Designing a minibinder for a Burkholderia carrier domain

The target is a carrier domain-containing protein from Burkholderia, possibly just one domain of it.

Target sequence: MGQNSSRVGAAVPLPVPETDNSVAPRTETVIAEIWREVLEVPEVRAQDNFFDLGGHSILLSVVGEHIARRLGKSVALLDMFSHPTVRALARHVDQIPEESADDHAG

Starting binder sequence: PGPDFYKLLALLKEWRKAGEVNNAQAAAQDLVMVYVEELGPGPMQPYYDKLVLRGEFVNDKEMDKIIKILEAA

Structure prediction before any mutation:
């Protein structure tokens, strides 16, 4: 049998409200907001694929700049290609070691 | 080209095989852009025009040619 991955969004999405003050991951909410702005779409869900929403590599570079600005994390373009849904990217960003973003007071 | 170029090329091939059309087109767009920036357009010119300047998808035959050019880089 080939690789597992026949299930998009392998992690069970939590049936939580958005991150307005709940336990839902803040990174996921911020990324969804960035994608809505960059892709100019009305809604972005955690399981949505950036490229299926009309995204492409030039817009990914813009997304990366927004992530660095809003979350203090430097995400390589290759990693954004490798994690094309909001949830997958958020999970990856949360696992980025502080080596790239430990310099903030501010 | 750097090591990320060849890693993304491998992803492109995997996504084509998996039928992830949108992912594959986006990866090709980036690789074509990098190719032209580092090596000049050469044989990539029509694909750069289509994928990068016009933002249009390439068909399967065009994708085969793009991949061949990228592998020769």
């Amino acid at each position: 049998m080939g690789q597992n991955s026949s299930r998009v969004g392998a992690a069970v999405p939590l049936p939580v409200p958005e991150t307005d003050n709940s336990v839902a991951p803040r990174t996921e909410t911020v990324i969804a907001e960035i994608w809505r702005e960059v892709l100019e779409v009305p809604e972005v869900r955690a399981q949505d694929n950036f490229f299926d929403l009309g995204g492409h590599s030039i817009l990914l570079s813009v997304v990366g700049e927004h992530i660095a600005r809003r979350l203090g994390k430097s995400v390589a373009l290759l990693d954004m290609f490798s994690h094309p849904t909001v949830r997958a990217l958020a999970r990856h960003v949360d696992q980025i070691p502080e080596e790239s973003a430990d310099d903030h007071a501010g | 080209p750097g090591p990320d170029f060849y890693k993304l090329l491998a992803l492109l091939k995997e996504w084509r095989k998996a039928g992830e059309v949108n992912n594959a087109q986006a990866a090709a767009q980036d690789l074509v852009m990098v190719y032209v920036e580092e090596l000049g357009p050469g044989p990539m010119q029509p694909y750069y025009d289509k994928l990068v300047l016009r933002g249009e998808f390439v068909n399967d035959k065009e994708m085969d040619k793009i991949i061949k050019i990228l592998e020769a880089a």

Every structure and binding effect described here is predicted by computation, not measured.

Problem: Each variant is compared with the best design so far, called the reference, which is initially the starting binder. How does the binder fare with isoleucine in place of Leu8, leucine in place of Asn23 and tyrosine in place of Ala26?

Solution: The combination is predicted to be severely damaging, and no reliable complex emerges. In the reference, Leu8 on the first helix rests against target Leu78 and Phe81. On the second helix, Asn23 hydrogen-bonds to target Asn49 and joins Ala26 against target Phe51. Leucine cannot make that bond, and tyrosine may be too bulky, but their effects cannot be separated.

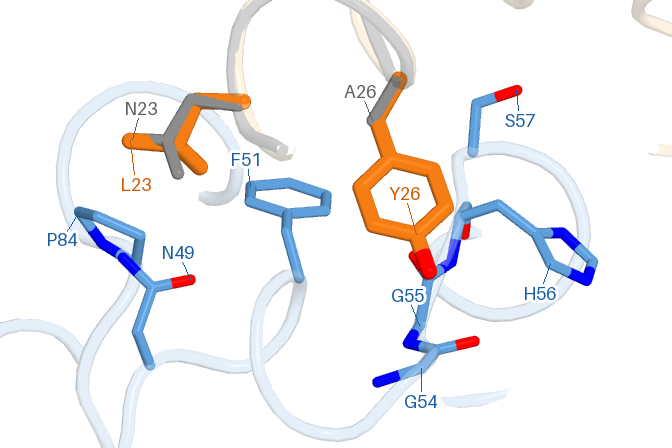
Leu23 and Tyr26 are overlaid on the reference pose near target Asn49 and Phe51, with old side chains gray, new ones orange and target residues blue. Dashes in these pictures mark polar contacts in a single prediction; the description keeps to bonds found in a majority of the models.

Problem: What happens with methionine in place of binder Leu8 and leucine in place of Ala26?

Solution: This is a much poorer predicted binder, with no dependable pose. Both positions stay hydrophobic, so shape is the likelier issue: leucine may crowd target Phe51, or flexible methionine may fit less snugly against target Leu78 and Phe81.

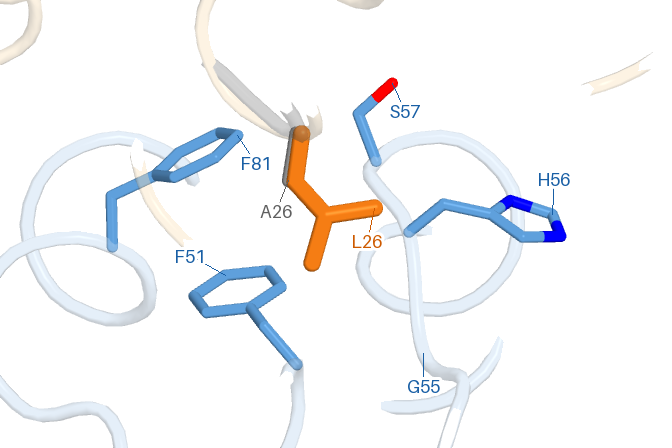
Leucine in place of Ala26 is overlaid on the reference pose near target Phe51 and Ser57.

Problem: What follows from tryptophan in place of binder Ala26 and isoleucine in place of Ala27?

Solution: Predicted binding suffers badly, and the binder's placement becomes uncertain. The two alanines lie against target Phe51 and Phe81, respectively. If the second helix sits close to the target here, a large indole ring could hold it away, although this variant does not isolate either mutation.

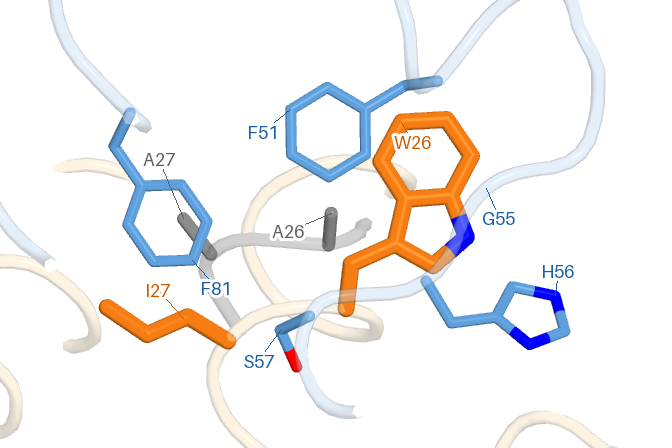
Trp26 and Ile27 are shown with target Phe51, Ser57 and Phe81.

Problem: How does glutamate in place of Gln45, on the binder's third helix, affect the design?

Solution: The mutation is predicted to be tolerated, with no clear gain, so the reference stays. Neither side chain touches the target consistently, which probably explains why the added charge matters little. Elsewhere, binder Ala27 loses contact with target Phe81.

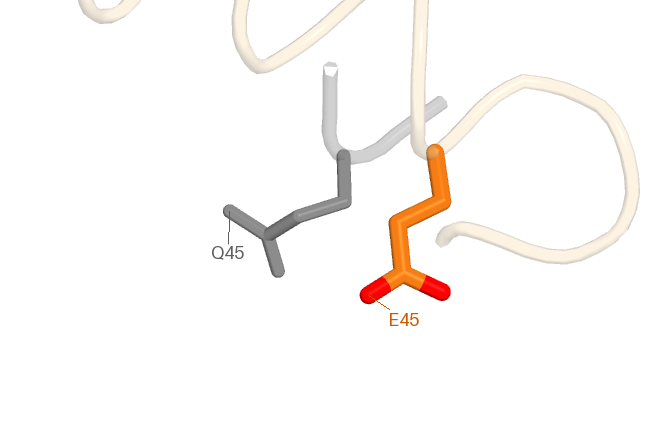
Glutamate in place of Gln45 is shown, with no target residue close enough to draw.

Problem: Consider a binder with glutamine in place of Lys7, leucine in place of Ala26 and histidine in place of Gln29. How does it compare?

Solution: It is a far poorer predicted binder and lacks a trustworthy pose. Lys7 lies along target Leu78 in the reference, while Gln29 hydrogen-bonds to target Ser57, including its backbone. Histidine may not reproduce that geometry. Enlargement of Ala26 is also common to every heavy loss so far, which makes crowding at target Phe51 plausible.

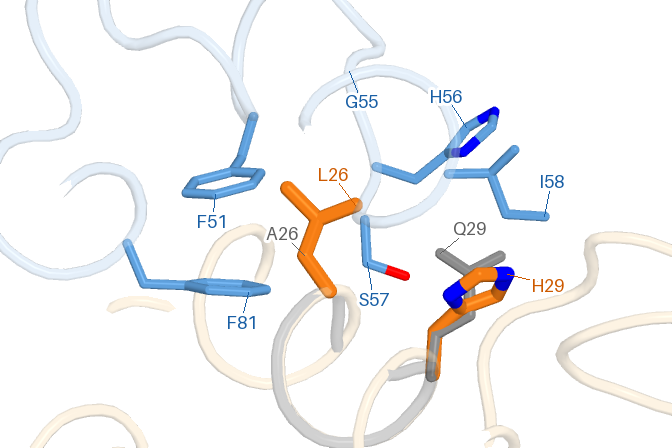
Leu26 and His29 are overlaid on the reference pose near target Phe51, Ser57 and Ile58.

Problem: What is the effect of arginine in place of binder Lys7 and serine in place of Asn22?

Solution: Together they are predicted to be very damaging, leaving no convincing complex. Asn22, early in the second helix, touches target Phe51 and Asp52 and hydrogen-bonds to the latter. Serine may be too short for that bond. Arginine preserves the charge at position 7 but might sit differently against target Leu78.

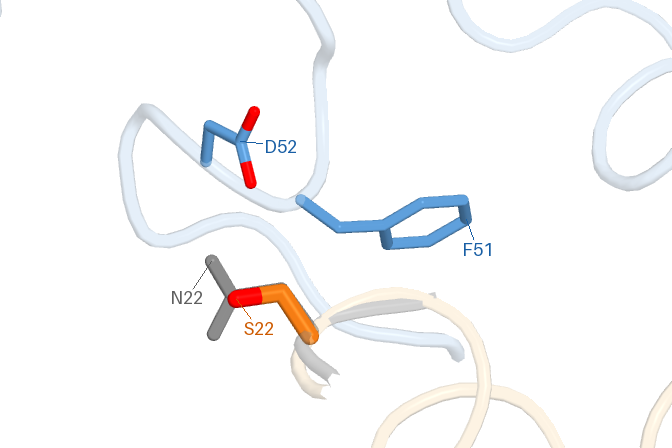
Serine in place of Asn22 is overlaid on the reference pose beside target Phe51 and Asp52.

Problem: How does the binder respond to glutamate in place of Leu8?

Solution: This mutation alone is predicted to do severe damage, and the pose becomes unreliable. Leucine covers the hydrophobic side chains of target Leu78 and Phe81. A carboxylate there would probably have to shed water without gaining a polar partner.

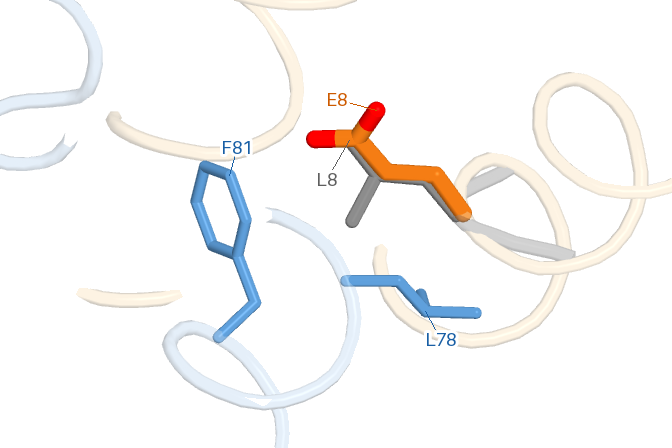
Glutamate in place of Leu8 is overlaid on the reference pose beside target Leu78 and Phe81.

Problem: What comes of serine in place of binder Asn22, glutamate in place of Asp30 and glutamate in place of Pro43?

Solution: The set is predicted to be advantageous, and this variant becomes the reference. Asp30, on the second helix, touches target Ser57 and Phe81. The longer Glu30 keeps those contacts, adds a hydrogen bond to Ser57 and reaches target Leu77. Ser22 retains target Phe51 but loses Asp52, and loop position 43 has no stable target contact before or after. The extra reach at position 30 is a plausible, unproven source of the gain.

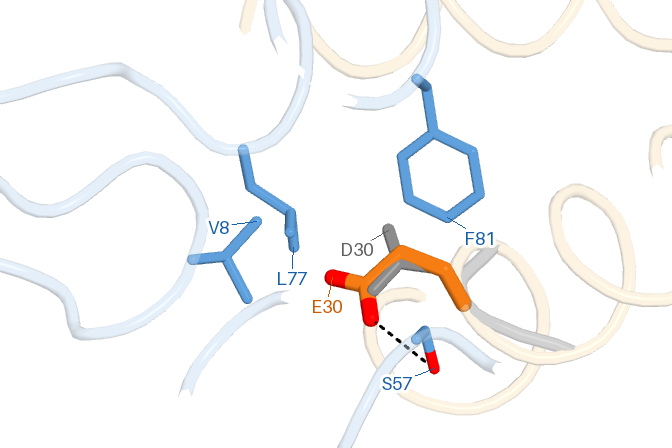
Glutamate in place of Asp30 is shown near target Ser57, Leu77 and Phe81, with the old binder overlaid on the new pose.

Problem: How does the design fare with glycine in place of binder Asn23 and isoleucine in place of Ala26?

Solution: The variant is a much poorer predicted binder, with no well-defined placement. Glycine removes the side chain that bonds to target Asn49, and it tends to destabilize helices. Isoleucine adds branched bulk beside target Phe51. Either could be responsible.

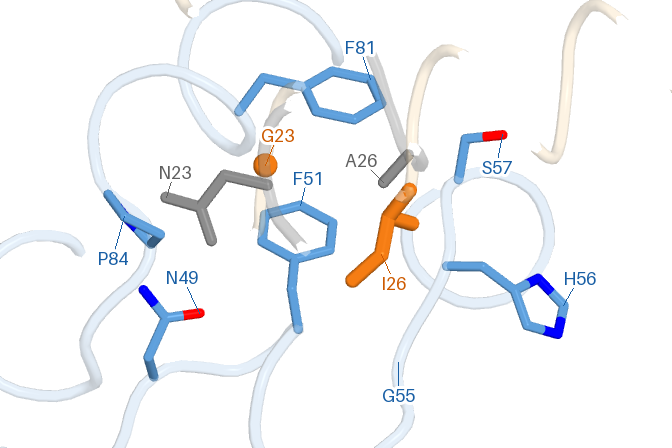
Gly23 and Ile26 are shown with target Asn49, Phe51 and Pro84.

Problem: What does leucine in place of Glu20, in a binder loop, do?

Solution: Predicted binding is essentially unchanged, and the mutation is not carried forward. Neither residue makes lasting contact with the target, so the added hydrophobic surface apparently finds no partner.

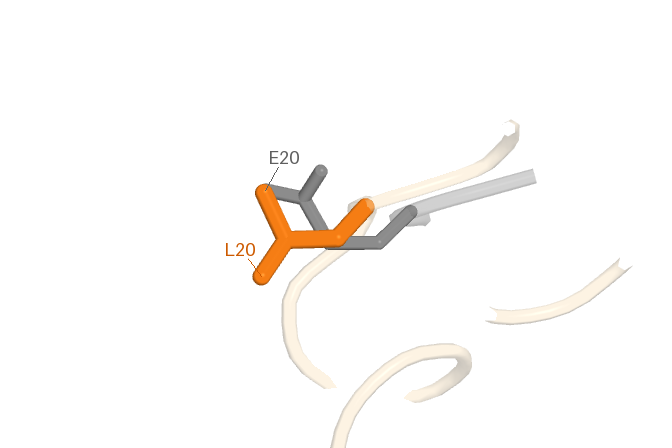
Leucine in place of Glu20 is shown, with no target residue within drawing range.

Problem: What results from arginine in place of binder Lys7, arginine in place of Gln29 and valine in place of Met33?

Solution: These mutations are predicted to be highly damaging, and no credible pose remains. Arginine at position 29 could disrupt the hydrogen bonds to target Ser57. Met33 only grazes target Ser57 and Ile58 in this reference, and valine is shorter and less suited to a helix. Arg7, which replaces a contact with target Leu78, has now appeared in two large losses, though never alone.

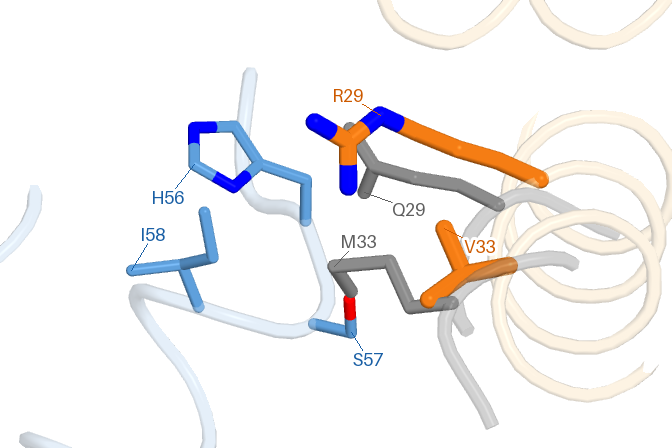
Arg29 and Val33 are shown with target His56, Ser57 and Ile58.

Problem: What happens with asparagine in place of binder Ser22, restoring the starting residue?

Solution: This is a better predicted binder and becomes the reference, keeping Glu30 and Glu43. Serine touches only target Phe51, whereas asparagine also contacts and hydrogen-bonds to target Asp52. Binder Leu11 loses its contact with target Ser82. The longer amide seems to suit this site, suggesting that the earlier gain came despite Ser22.

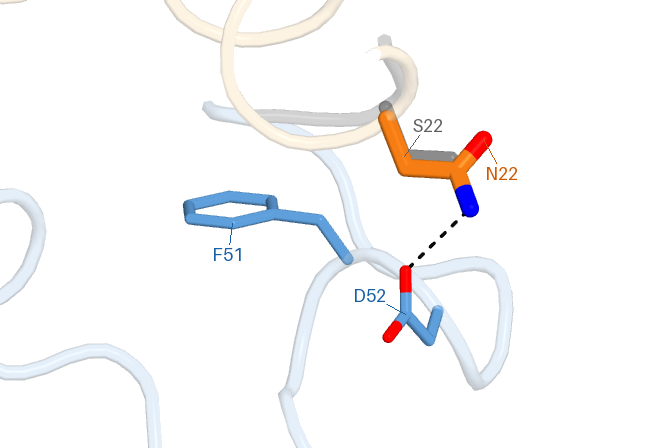
Asparagine in place of Ser22 is shown beside target Phe51 and Asp52.

Problem: How does a binder with methionine in place of Asp4 and aspartate in place of Glu30 compare?

Solution: Its predicted binding is far weaker, and its pose is uncertain. Asp4, in the loop before the first helix, touches target Leu78. Shortening Glu30 probably sacrifices the hydrogen bond to target Ser57 and the reach to target Leu77. Yet the starting binder has a defined pose with Asp30, so Met4 may well contribute.

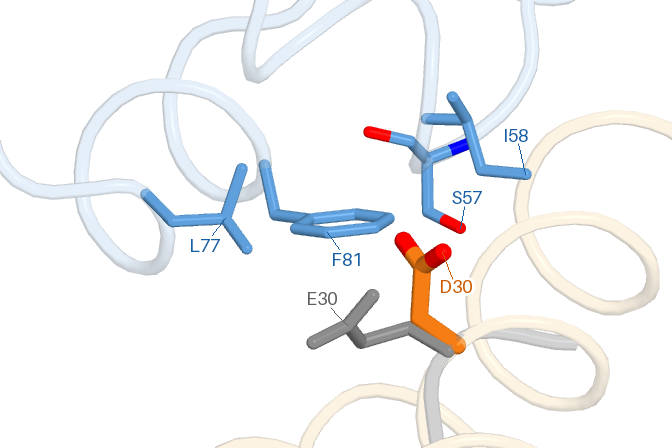
Aspartate in place of Glu30 is overlaid on the reference pose near target Ser57, Leu77 and Phe81.

Problem: What is the effect of histidine in place of binder Asn23?

Solution: The mutation is predicted to be strongly damaging. Like asparagine, histidine hydrogen-bonds to target Asn49 and touches target Phe51. Neighboring binder Asn22 no longer nestles against target Asp52, but the contacts do little to explain so large a loss.

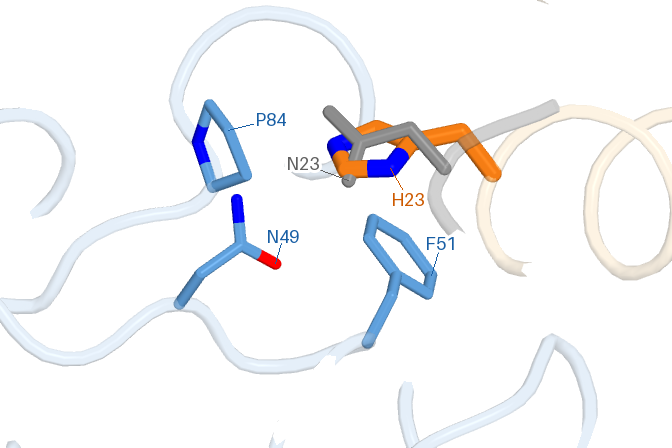
Histidine in place of Asn23 is shown with target Asn49, Phe51 and Pro84.

Problem: What follows from arginine in place of binder Asn22 and leucine in place of Ala27?

Solution: A much poorer predicted binder results, without a reliable pose. Arginine could in principle pair with target Asp52, but it may be too long for the space asparagine occupies. Ala27 only brushes target Phe81, and whether leucine fits there cannot be judged from this pair.

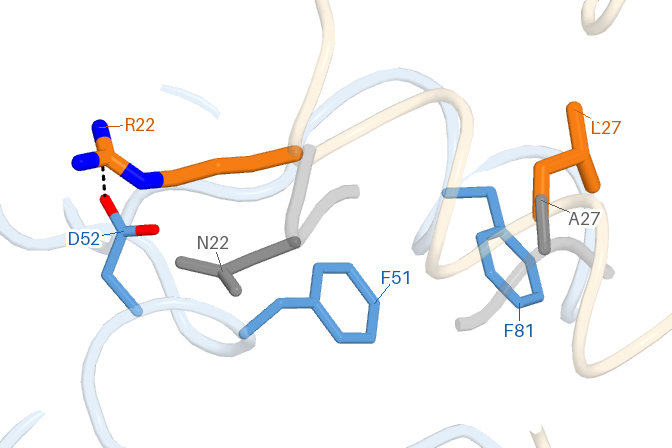
Arg22 and Leu27 are shown with target Phe51, Asp52 and Phe81.

Problem: How does the binder fare with phenylalanine in place of Leu8, asparagine in place of Gln29 and arginine in place of Glu30?

Solution: The trio is predicted to be severely damaging, and the complex is poorly defined. Phenylalanine may crowd target Leu78 and Phe81. Gln29 touches target His56 and bonds to the backbone of target Ser57, which asparagine may not reach. Arginine reverses the charge and adds length where Glu30 meets target Ser57, Leu77 and Phe81.

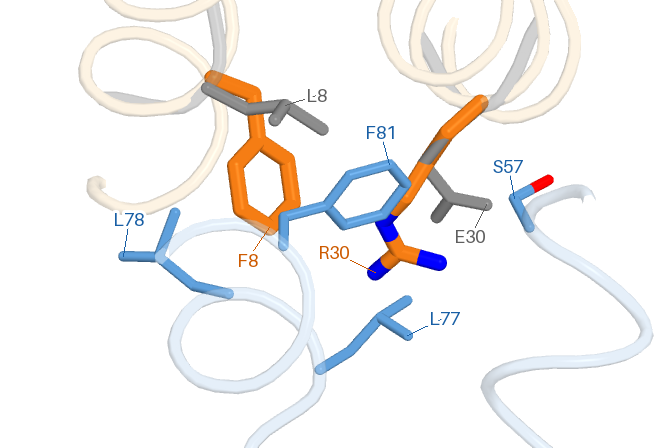
Phe8 and Arg30 are overlaid on the reference pose near target Ser57, Leu77, Leu78 and Phe81.

Problem: What comes of isoleucine in place of binder Ala27 and histidine in place of Glu30?

Solution: The pair is predicted to be highly advantageous, making this variant the reference. Ile27 sits against target Phe81, which alanine only skims. His30 keeps the hydrogen bond to target Ser57 and the contacts with target Leu77 and Phe81, and now also presses against Ser57.

Elsewhere, binder Leu11 gains contact with target Phe81 and Ser82, and binder Trp15 trades packing on Phe81 for a hydrogen bond to its backbone. Binder Asn22 loses its packing against target Asp52, and Gln29 its bond to the Ser57 backbone. Fuller enclosure of Phe81 may explain the gain, though neither mutation can be credited alone. Ile27's earlier poor showing may therefore owe more to the accompanying Trp26.

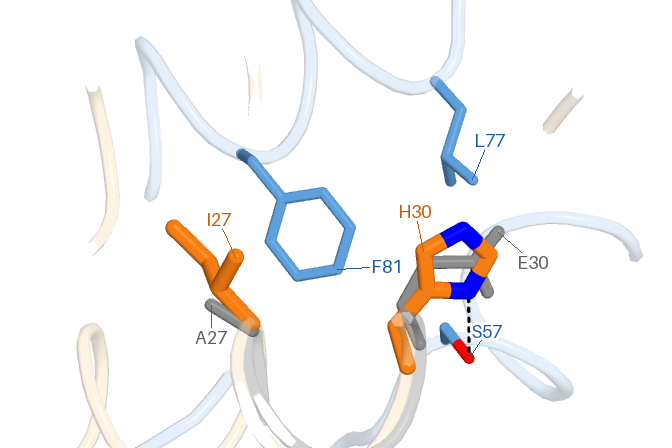
Ile27 and His30 are shown with target Ser57, Leu77 and Phe81.

Problem: What happens with arginine in place of binder His30 and phenylalanine in place of Met33?

Solution: This variant is a far poorer predicted binder, so the reference stands. Arg30 still touches target Leu77 and Phe81 but loses both the bond and the packing with target Ser57. Phe33 makes no consistent contact, whereas methionine rests on target Ile58. Losing hold of these adjacent target residues probably accounts for the decline.

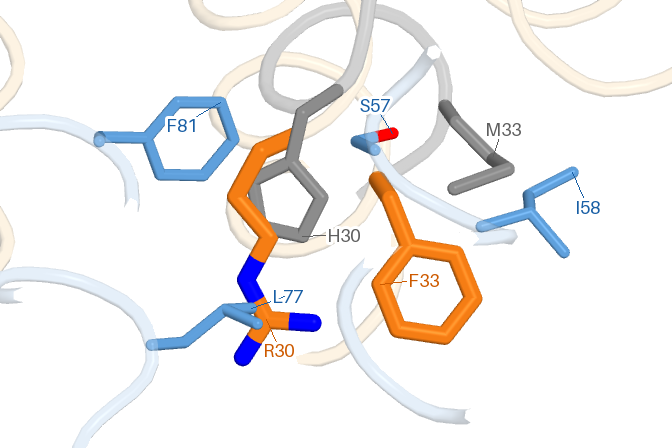
Arg30 and Phe33 are shown with target Ser57, Ile58, Leu77 and Phe81.

The best design overall has isoleucine in place of Ala27, histidine in place of Asp30 and glutamate in place of Pro43. It is a far better predicted binder than the starting design, with a confidently modelled interface.

Final binder sequence: PGPDFYKLLALLKEWRKAGEVNNAQAIAQHLVMVYVEELGPGEMQPYYDKLVLRGEFVNDKEMDKIIKILEAA

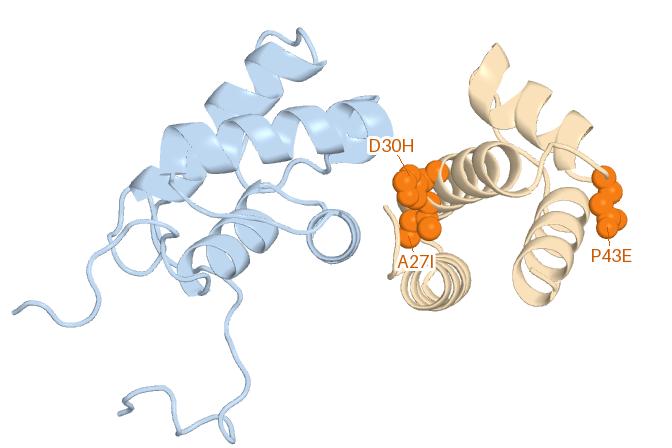
The final complex shows the target in pale blue, the binder in pale orange and the side chains that differ from the start as orange spheres.

The predictions favor hydrophobic cover for target Leu78 and Phe81. Binder Leu8, Leu11 and Ile27 surround Phe81, while Asp4, Lys7 and Leu8 meet Leu78. Binder Trp15 bonds to the Phe81 backbone and lies against target Ser82 and Pro84. At position 30, they favor a side chain that can hydrogen-bond to target Ser57 while reaching Leu77 and Phe81, as glutamate does and as histidine does in the best design, alongside Ile27. Flexible Met33 covers target Ile58.

Around target Phe51, the predictions favor compact binder residues: Asn22 bonding to target Asp52, Asn23 bonding to target Asn49, and alanine at position 26.

The clearest things to avoid in the binder are glutamate at position 8 and histidine at 23, each predicted to be very damaging alone, and serine at 22, which is poorer than asparagine. Larger residues at 26, arginine at 7 or 30, and replacements for Gln29 also look unfavorable, although they appear only in combinations. Away from the interface, the mutations at positions 20 and 45 make little predicted difference.